# A minibinder against bacterial single-stranded DNA-binding protein

The binder covered a surface of bacterial single-stranded DNA-binding protein made mostly of β-strands and their adjoining loops, where exposed aromatic and aliphatic side chains lay among charged and polar ones. The 90-residue starting design met this surface with its third helix, supported by its first strand and first two helices.

Target sequence: MSRSLNKVTLIGNLGADPEIRTTPNGSKVAQFSLATGRQWTSASGEKQEKTEWHKCVAWNAKGRGTGLADVIERYVKKGDKLYVEGEIQYRQYEDKDKQTRYVTEINVREILLLGGGKGGDGGFESARPAKAASGKGGDAGFSDFPEAMDGDDDLPF

Starting binder sequence: ADYMKARLNPEERESARKASPDMIRVMEEFARDLLEDPNAVVKLEQEGDEIDLYVYGNNVSDDLKPWGTKLVIQYMMILVEEAEEAEAQQ

This is the structural model for those sequences.
């Protein structure tokens, strides 16, 4: 049992096609940068925005049915939206000029392809992640949707 | 020649102490492909309690340096883990 948790989750877009490499023993690795953005309004009322770039590395895991780097090589391209789950790692290294460089990296353990724009069929509107596909079930029925009759006096936004 | 150097963290140091000469050769083959340099060399050098990984080569771009050291170190960890699993199956 681990006494700690190291887990990061990201949803963002790739800045370039992933780099794919195969090792001498047949392993495969994918490396890519994932962009996440945030926007806010400063105290002065000005809109601010910032993009963070995350260095991600994904190896094909031995003993798993899924070739993570294989999936990335086959299905992930520049601009695609991706869910990434993994572990954060901090590293220091020395470049040739003897300067210490600092890098934060993500060891990818899981991805979900959120491209949307590539999976479309005729009616490309898969922007609804959940329950938008109520016609998917074939089993009719207004679901056993509980009646939330509460006149909800939550905090207004 | 240029080089890439990274200091191993404690988990990586434990793996590095188990790396065989054959594993180092395999890591060099990977580094050679990574740097596109057929003469690339990988060395693990101990200094006190620390271990540094060096990759020597002639075609090291600044953008590759952080990626290259990470990839070679992680590959070493995979090789060591696979060797330990193989021994445990005997």
């Amino acid at each position: 049992m681990s006494r700690s948790l190291n887990k990061v989750t990201l949803i963002g877009n790739l800045g370039a096609d992933p780099e794919i490499r195969t090792t001498p023993n047949g392993s495969k690795v994918a490396q890519f940068s994932l962009a996440t953005g945030r926007q806010w309004t400063s105290a002065s009322g000005e809109k601010q925005e910032k993009t963070e770039w995350h260095k991600c590395v994904a190896w094909n895991a031995k003993g798993r049915g899924t070739g993570l780097a294989d999936v990335i090589e086959r299905y992930v391209k520049k601009g695609d939206k991706l869910y990434v789950e993994g572990e954060i790692q901090y590293r220091q290294y020395e470049d040739k000029d003897k300067q210490t460089r600092y890098v934060t990296e993500i060891n990818v353990r899981e991805i979900l392809l959120l491209g949307g724009g590539k999976g479309g069929d005729g009616g490309f509107e898969s922007a609804r992640p959940a329950k938008a596909a109520s016609g998917k079930g074939g089993d009719a029925g207004f679901s056993d949707f509980p009646e939330a009759m509460d006149g909800d006096d939550d905090l207004p936004f | 020649a240029d080089y890439m150097k990274a200091r191993l963290n404690p988990e990586e140091r434990e793996s590095a102490r188990k790396a065989s000469p054959d594993m180092i050769r395999v890591m060099e083959e990977f580094a050679r492909d990574l740097l596109e340099d057929p003469n690339a060399v990988v060395k693990l050098e101990q200094e006190g309690d620390e271990i540094d990984l060096y990759v020597y080569g002639n075609n090291v771009s600044d953008d590759l340096k952080p990626w290259g050291t990470k990839l070679v170190i992680q590959y070493m960890m995979i090789l060591v883990e696979e060797a330990e699993e193989a021994e445990a199956q005997q």

Nothing here was measured experimentally; both the structures and the effects on binding were computed. Each mutant was made from and compared with the best design so far, called the reference, and every replacement was in the binder.

## The polar edges and the patch around target Trp59

Asn9Ser shortened a loop residue that only grazed target Gln89. Predicted binding deteriorated sharply, and the starting design remained the reference. The mutant could not be placed reliably on the target, and so faint an original contact did not explain the loss.

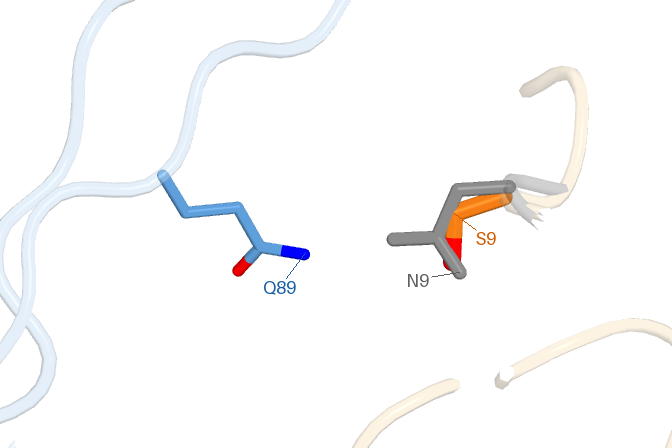
Asn9Ser is overlaid on the reference pose, with the old side chain in gray, the new one in orange and target Gln89 in blue. Only one of the repeated predictions is pictured each time, with dashes for its possible hydrogen bonds; the text counts only contacts that most of the models share.

Gln74Ile replaced a third-helix glutamine that lay against target Trp59 and hydrogen-bonded to both Trp59 and Asn107. Taken on its own, it appeared to disfavor predicted binding strongly. No dependable model of the complex emerged. An isoleucine side chain cannot form hydrogen bonds, which may have left those target groups without a partner.

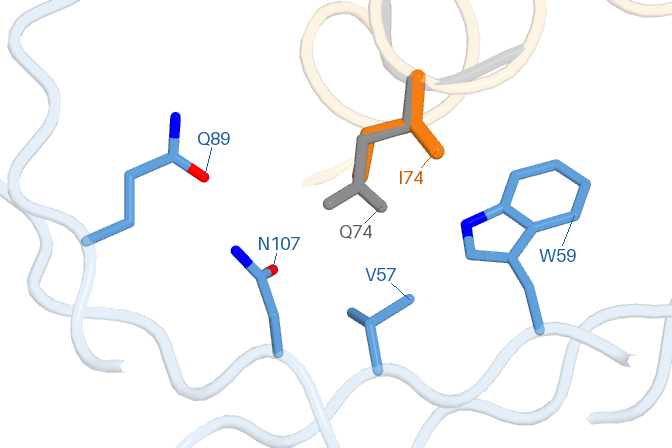
Gln74Ile is overlaid on the reference pose beside target Val57, Trp59, Gln89 and Asn107.

Leu34Asp and Glu82Thr came together. In the second helix, Leu34 had rested on target Arg21, while Glu82 in the third had hydrogen-bonded to target Asn25 and touched Lys62. The pair was predicted to be highly detrimental to binding. The mutant's placement was uncertain, and either the lost leucine packing or threonine's shorter reach could have been responsible.

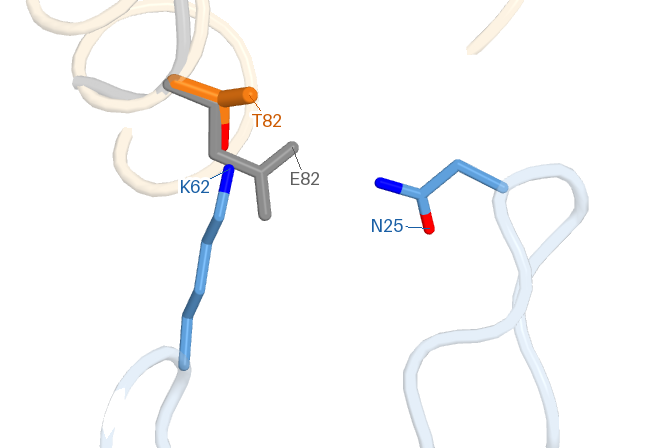
Glu82Thr is overlaid on the reference pose near target Asn25 and Lys62.

Glu29Ile and Glu82Leu made two acidic positions hydrophobic, the first on the second helix against target Pro24, the other beside target Asn25 and Lys62. According to the prediction, this mutant bound far worse than the reference. It gave no trustworthy bound structure, though this edge of the site may prefer polar partners.

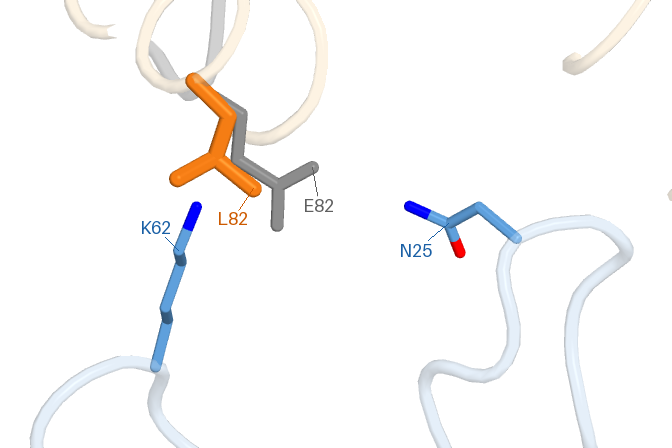
Glu82Leu is overlaid on the reference pose near target Asn25 and Lys62.

Glu82Gln and Glu85Asp neutralized the partner of target Asn25 and shortened a third-helix residue that brushed target Lys62. Computed affinity stood below that of the reference. The new contacts could not be assigned with confidence. Glutamine can still hydrogen-bond, so a weaker attraction to the target lysine was one possible cause.

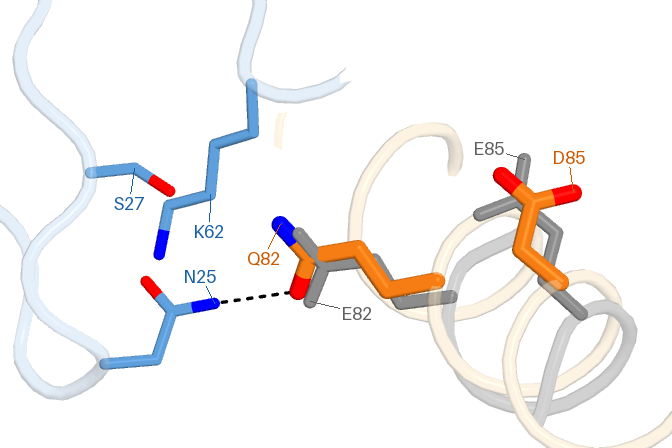
Glu82Gln and Glu85Asp are shown with target Asn25, Ser27 and Lys62.

Glu12Gln was combined with Glu82Tyr. Glu12, in the first helix, had formed a salt bridge with target Arg91 and a hydrogen bond to Gln89, while binder Glu82 had bonded to target Asn25. Modelled binding deteriorated greatly, with no reliable arrangement of the two chains. Each replacement removed an acid near a basic target residue, and either may have been costly.

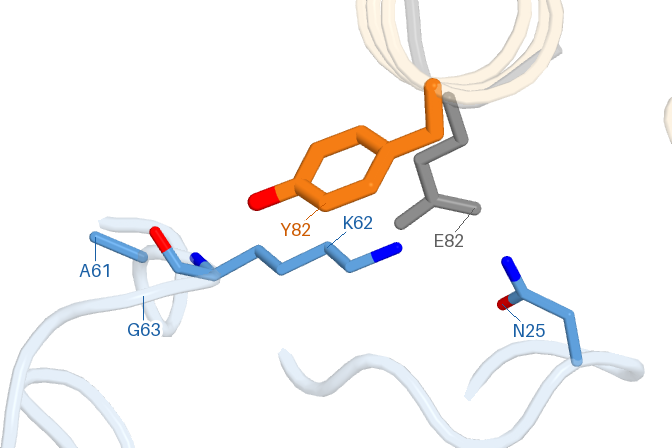
Glu82Tyr is overlaid on the reference pose among target Asn25, Ala61, Lys62 and Gly63.

Gln74Phe put an aromatic ring in place of the amide bonded to target Trp59 and Asn107. By itself, it appeared to weigh heavily against predicted binding. The bound geometry was unresolved, but together with the isoleucine result this suggested that hydrophobic bulk could not stand in for glutamine.

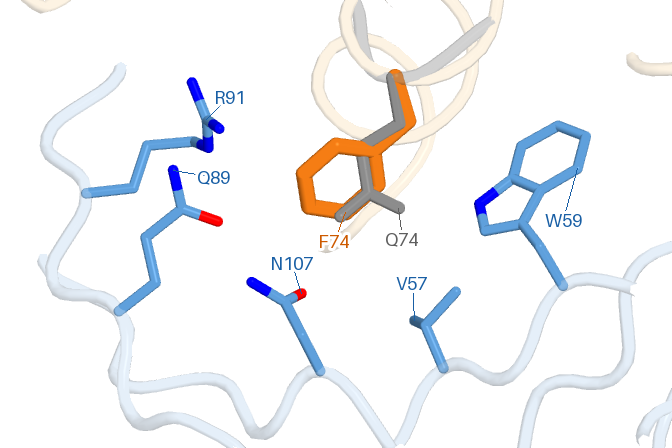
Gln74Phe is overlaid on the reference pose beside target Val57, Trp59, Gln89, Arg91 and Asn107.

## The strands carrying target Arg91 and Glu105

Lys70Asn changed a third-helix lysine that touched target Val57, hydrogen-bonded to Gln89 and Asn107, and formed a salt bridge with Glu105, all close to the positive charge of target Arg91. The replacement was predicted to be highly beneficial for binding, and the mutant became the reference.

Asn70 hydrogen-bonded to target Arg91 and Glu105 and made a backbone-mediated hydrogen bond with Tyr93. Binder Asp2 and Tyr3 also settled against target Lys96, with Tyr3 reaching Asp95, while binder Trp67 left target Cys56. A neutral amide probably suited this spot because it could engage both an acid and a base without repelling the arginine.

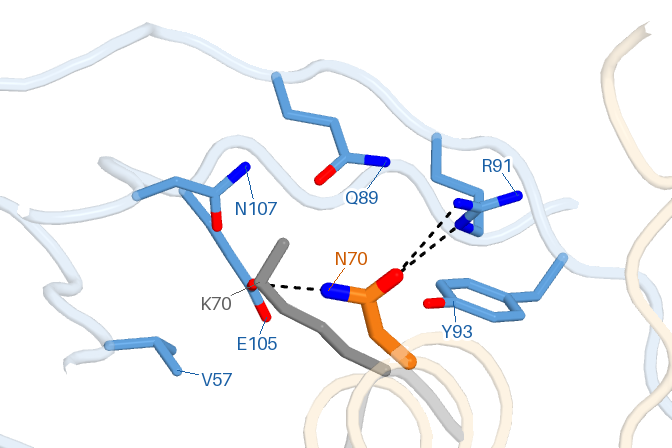
Lys70Asn is shown with target Val57, Gln89, Arg91, Tyr93, Glu105 and Asn107.

Tyr3Thr and Asp62Ala trimmed the first-strand ring lying on target Asp95 and Lys96 and a third-helix acid in marginal contact with target Arg101. The prediction had this mutant binding far worse than the reference. Both new side chains only skimmed the target, and binder Ala6 and Thr69 lost their packing on target Tyr93. The smaller residues may have loosened this whole flank, though their effects could not be separated.

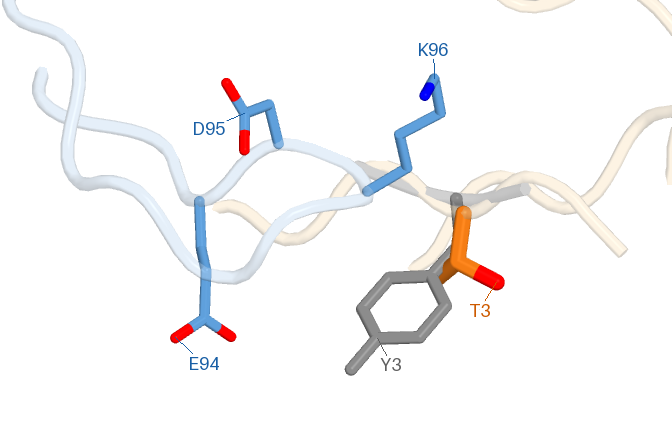
Tyr3Thr is shown beside target Glu94, Asp95 and Lys96.

Asn70Ser and Ile73Glu altered the amide linking target Arg91 and Glu105 and, one helical turn away, an isoleucine resting on that arginine. Expected affinity fell far below that of the reference. Ser70 kept hydrogen bonds to both residues but lost the packing on target Glu105 and the bond with Tyr93, while binder Glu73 formed a salt bridge with Arg91. Binder Tyr3 also lost its packing. The new charge pair apparently did not repay the loss of close fit.

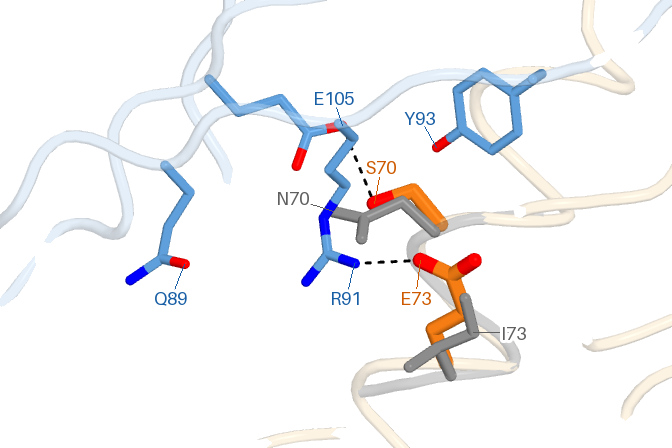
Asn70Ser and Ile73Glu are shown with target Gln89, Arg91, Tyr93 and Glu105.

## The target's Pro24 loop and the neighboring sheet

Val26Glu and Leu64Arg introduced charges at a second-helix valine touching target Pro24 and a third-helix leucine with no persistent target contact. Predicted binding improved, and both were carried into the new reference. Glu26 only grazed target Pro24 and Asn25, Arg64 found no steady partner, and binder Leu79 gained packing on target Asn25. These contacts did not clearly explain the gain; the two positions may simply have been exposed enough to favor polar residues.

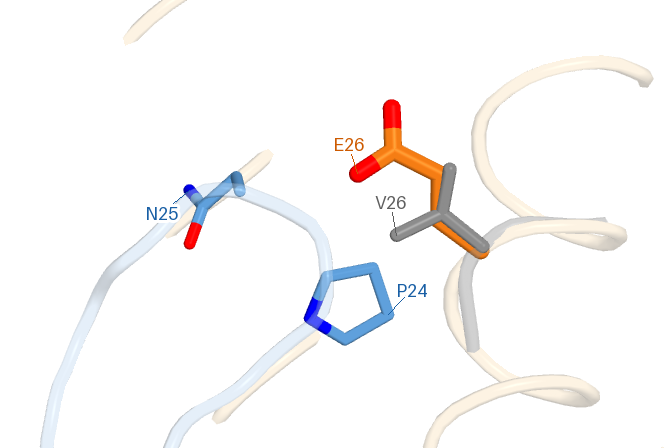
Val26Glu is shown next to target Pro24 and Asn25.

Gln74Lys and Glu82Phe replaced the hydrogen-bond partner of target Trp59 and Asn107 and that of target Asn25. Taken together, they appeared to disfavor modelled binding. Lys74 still lay on target Trp59 and Phe82 leaned on target Lys62, but the hydrogen bonds at both positions were gone, as was the packing of binder Leu71 on target Val57. Packing alone seemed a poor substitute at one or both sites.

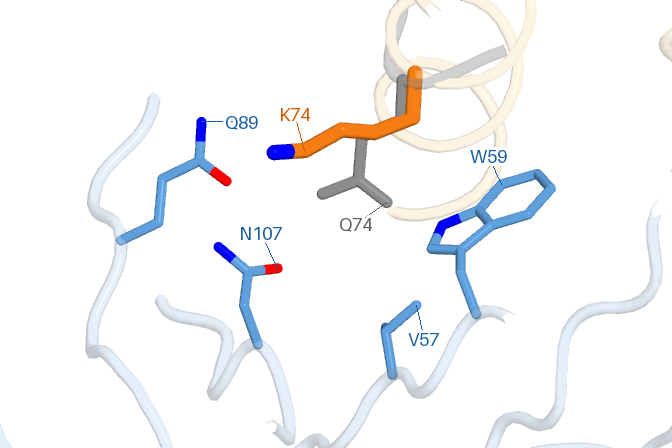
Gln74Lys is shown with target Val57, Trp59, Gln89 and Asn107.

Thr69Leu and Leu71Asn changed two third-helix residues, the first resting on target Tyr93 and the second on target Gln31 and Val57. The pair was predicted to be roughly neutral for binding and was not kept. Leu69 stayed on Tyr93 and added a backbone hydrogen bond, whereas Asn71 barely reached the sheet. Binder Gln74 lost its hydrogen bonds, while binder Trp67 gained target Glu19 and binder Ala6 gained target Arg91. Gains and losses may have cancelled.

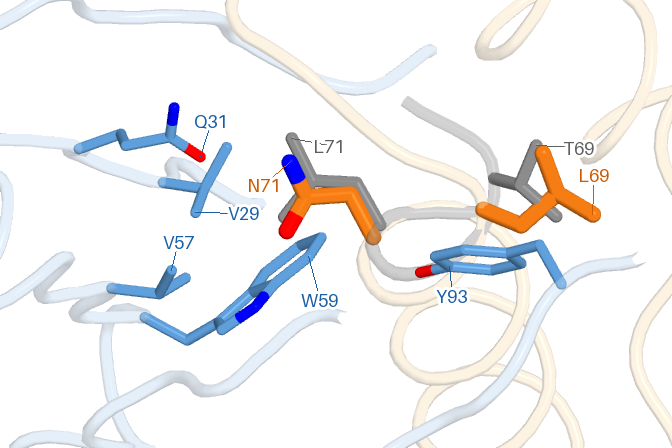
Leu71Asn and Thr69Leu are shown with target Val29, Gln31, Val57, Trp59 and Tyr93.

Tyr3Ile and Leu71Phe removed the ring against target Asp95 and Lys96 and enlarged the leucine over target Gln31 and Val57. According to the prediction, the mutant bound much worse than the reference. Phe71 kept those contacts and added target Val29, but Ile3 made only glancing contact, and binder Asp2 and Met4 lost packing too. As with Tyr3Thr, a loosened first strand was a plausible cause, although crowding by phenylalanine could not be excluded.

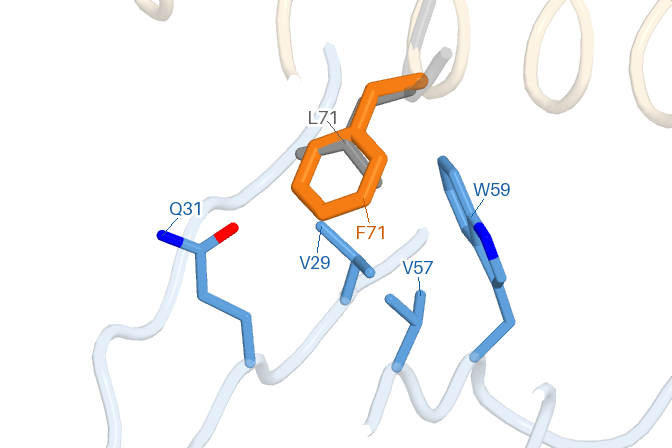
Leu71Phe is shown over target Val29, Gln31, Val57 and Trp59.

## The flanks at target Arg21 and Tyr93

Leu34Tyr placed an aromatic ring where leucine had rested on target Arg21. Computed affinity stood about level with that of the reference, and leucine was retained. Tyr34 lay on the same arginine, which gained a contact with binder Phe30 and lost a backbone hydrogen bond with binder Asp33. Either large side chain seemed able to cover it.

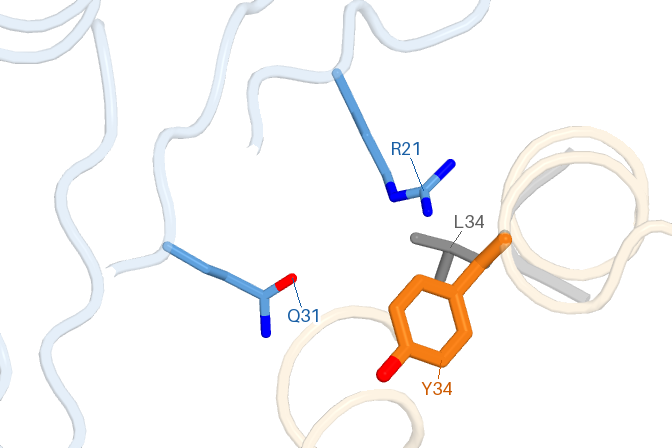
Leu34Tyr is shown with target Arg21 and Gln31.

Asp33Asn was paired with Pro66Met. In the second helix, Asp33 had held target Arg21 through a salt bridge and a backbone hydrogen bond; in the third, Pro66 had scarcely reached target Tyr93 and Val103. Predicted binding improved, and this mutant became the reference.

Met66 packed against target Tyr93, Arg101 and Val103 and made a backbone hydrogen bond with Tyr93, as binder Asn70 lost its own. Asn33 kept the backbone bond to target Arg21 and traded the salt bridge for a hydrogen bond, while binder Glu36 took over the charge pairing. The flexible methionine plausibly filled space that proline had left open, but neither replacement was tested alone.

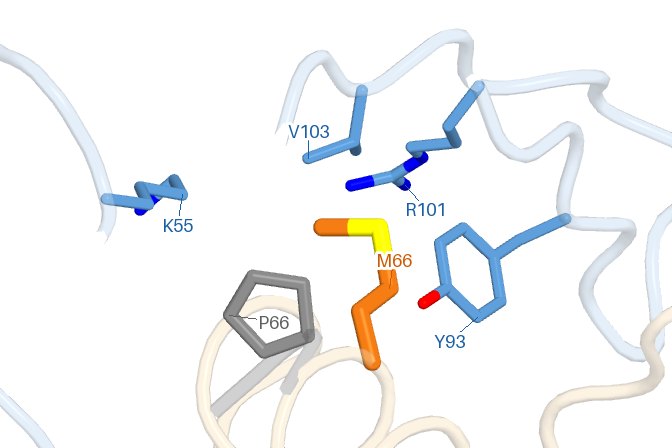
Pro66Met is shown with target Lys55, Tyr93, Arg101 and Val103.

Thr69Trp enlarged the threonine lying on target Tyr93. On its own, it appeared to disfavor predicted binding. Trp69 still packed only on that tyrosine. Binder Glu36 and Asp62 lost their salt bridges to target Arg21 and Arg101, respectively, although binder Met4, Ser61 and Asn70 regained earlier contacts. Since leucine had been tolerated here in a paired mutant, the much larger indole may have shifted how the binder sat.

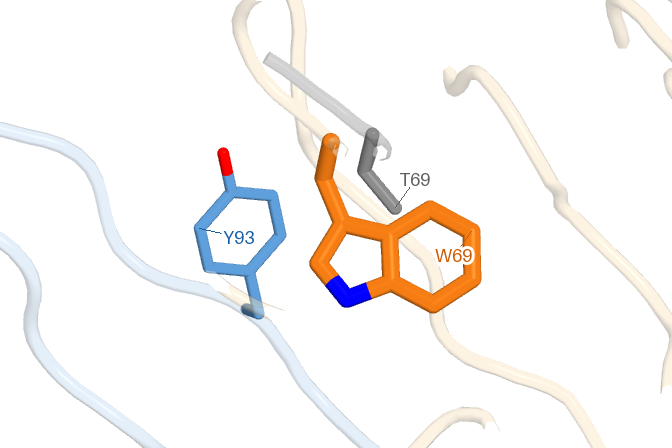
Thr69Trp is shown against target Tyr93.

Ala1Tyr and Lys5Tyr changed the terminal residue, which brushed target Lys96, and a first-strand residue that lay on target Glu94 and bonded to it backbone to backbone. The pair was expected to be about neutral for binding and was not adopted. Tyr1 made no lasting contact, and Tyr5 kept the packing without the backbone bond. Binder Asp2 and Tyr3 lost their packing, perhaps offset by new hydrogen bonds from Tyr3 to target Glu94 and from binder Arg64 to target Gln31.

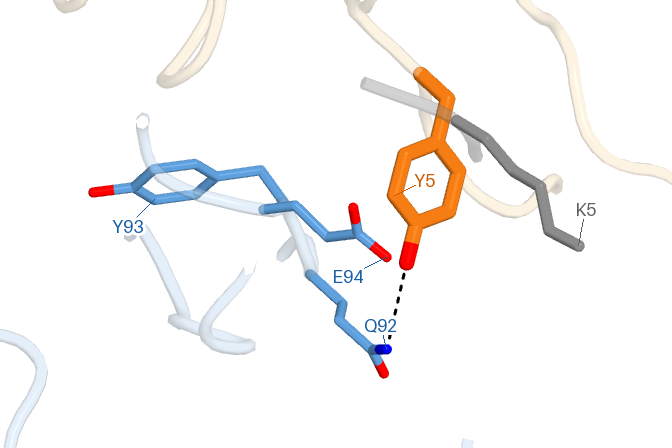
Lys5Tyr is shown beside target Gln92, Tyr93 and Glu94.

## The whole interface

The best design carried Val26Glu, Asp33Asn, Leu64Arg, Pro66Met and Lys70Asn. It was predicted to bind far better than the starting design, and its interface was modelled with confidence.

Final binder sequence: ADYMKARLNPEERESARKASPDMIREMEEFARNLLEDPNAVVKLEQEGDEIDLYVYGNNVSDDRKMWGTNLVIQYMMILVEEAEEAEAQQ

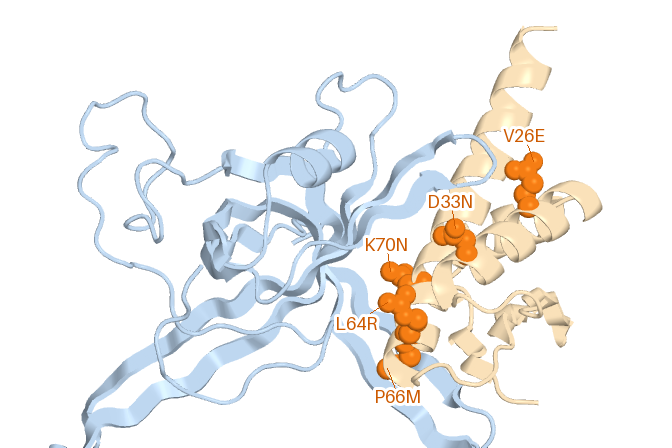
The final complex is shown with the target in pale blue, the binder in pale orange and the side chains that differ from the start as orange spheres.

The predictions favored an interface carried by the binder's third helix. The clearest preferences were for neutral amides: asparagine at position 70, between target Arg91 and Glu105, and glutamine at 74, beside target Trp59 and Asn107. Around them, the favored design used aliphatic or flexible nonpolar side chains, with Met66 on target Tyr93 and Val103, Leu71 on target Val29 and Val57, and Ile73 on target Arg91. Binder Phe30, Tyr75 and Ile78 covered the target's Pro24 loop and Trp59 but were never varied.

At the edges, where the evidence came mostly from paired replacements, the predictions favored tyrosine at binder position 3, glutamate at 82, charged residues at 26 and 64, and asparagine at 33 with leucine or tyrosine at 34 to meet target Arg21. They disfavored lysine at 70, hydrophobic residues at 74, tryptophan at 69 and, for reasons the contacts did not reveal, serine at 9.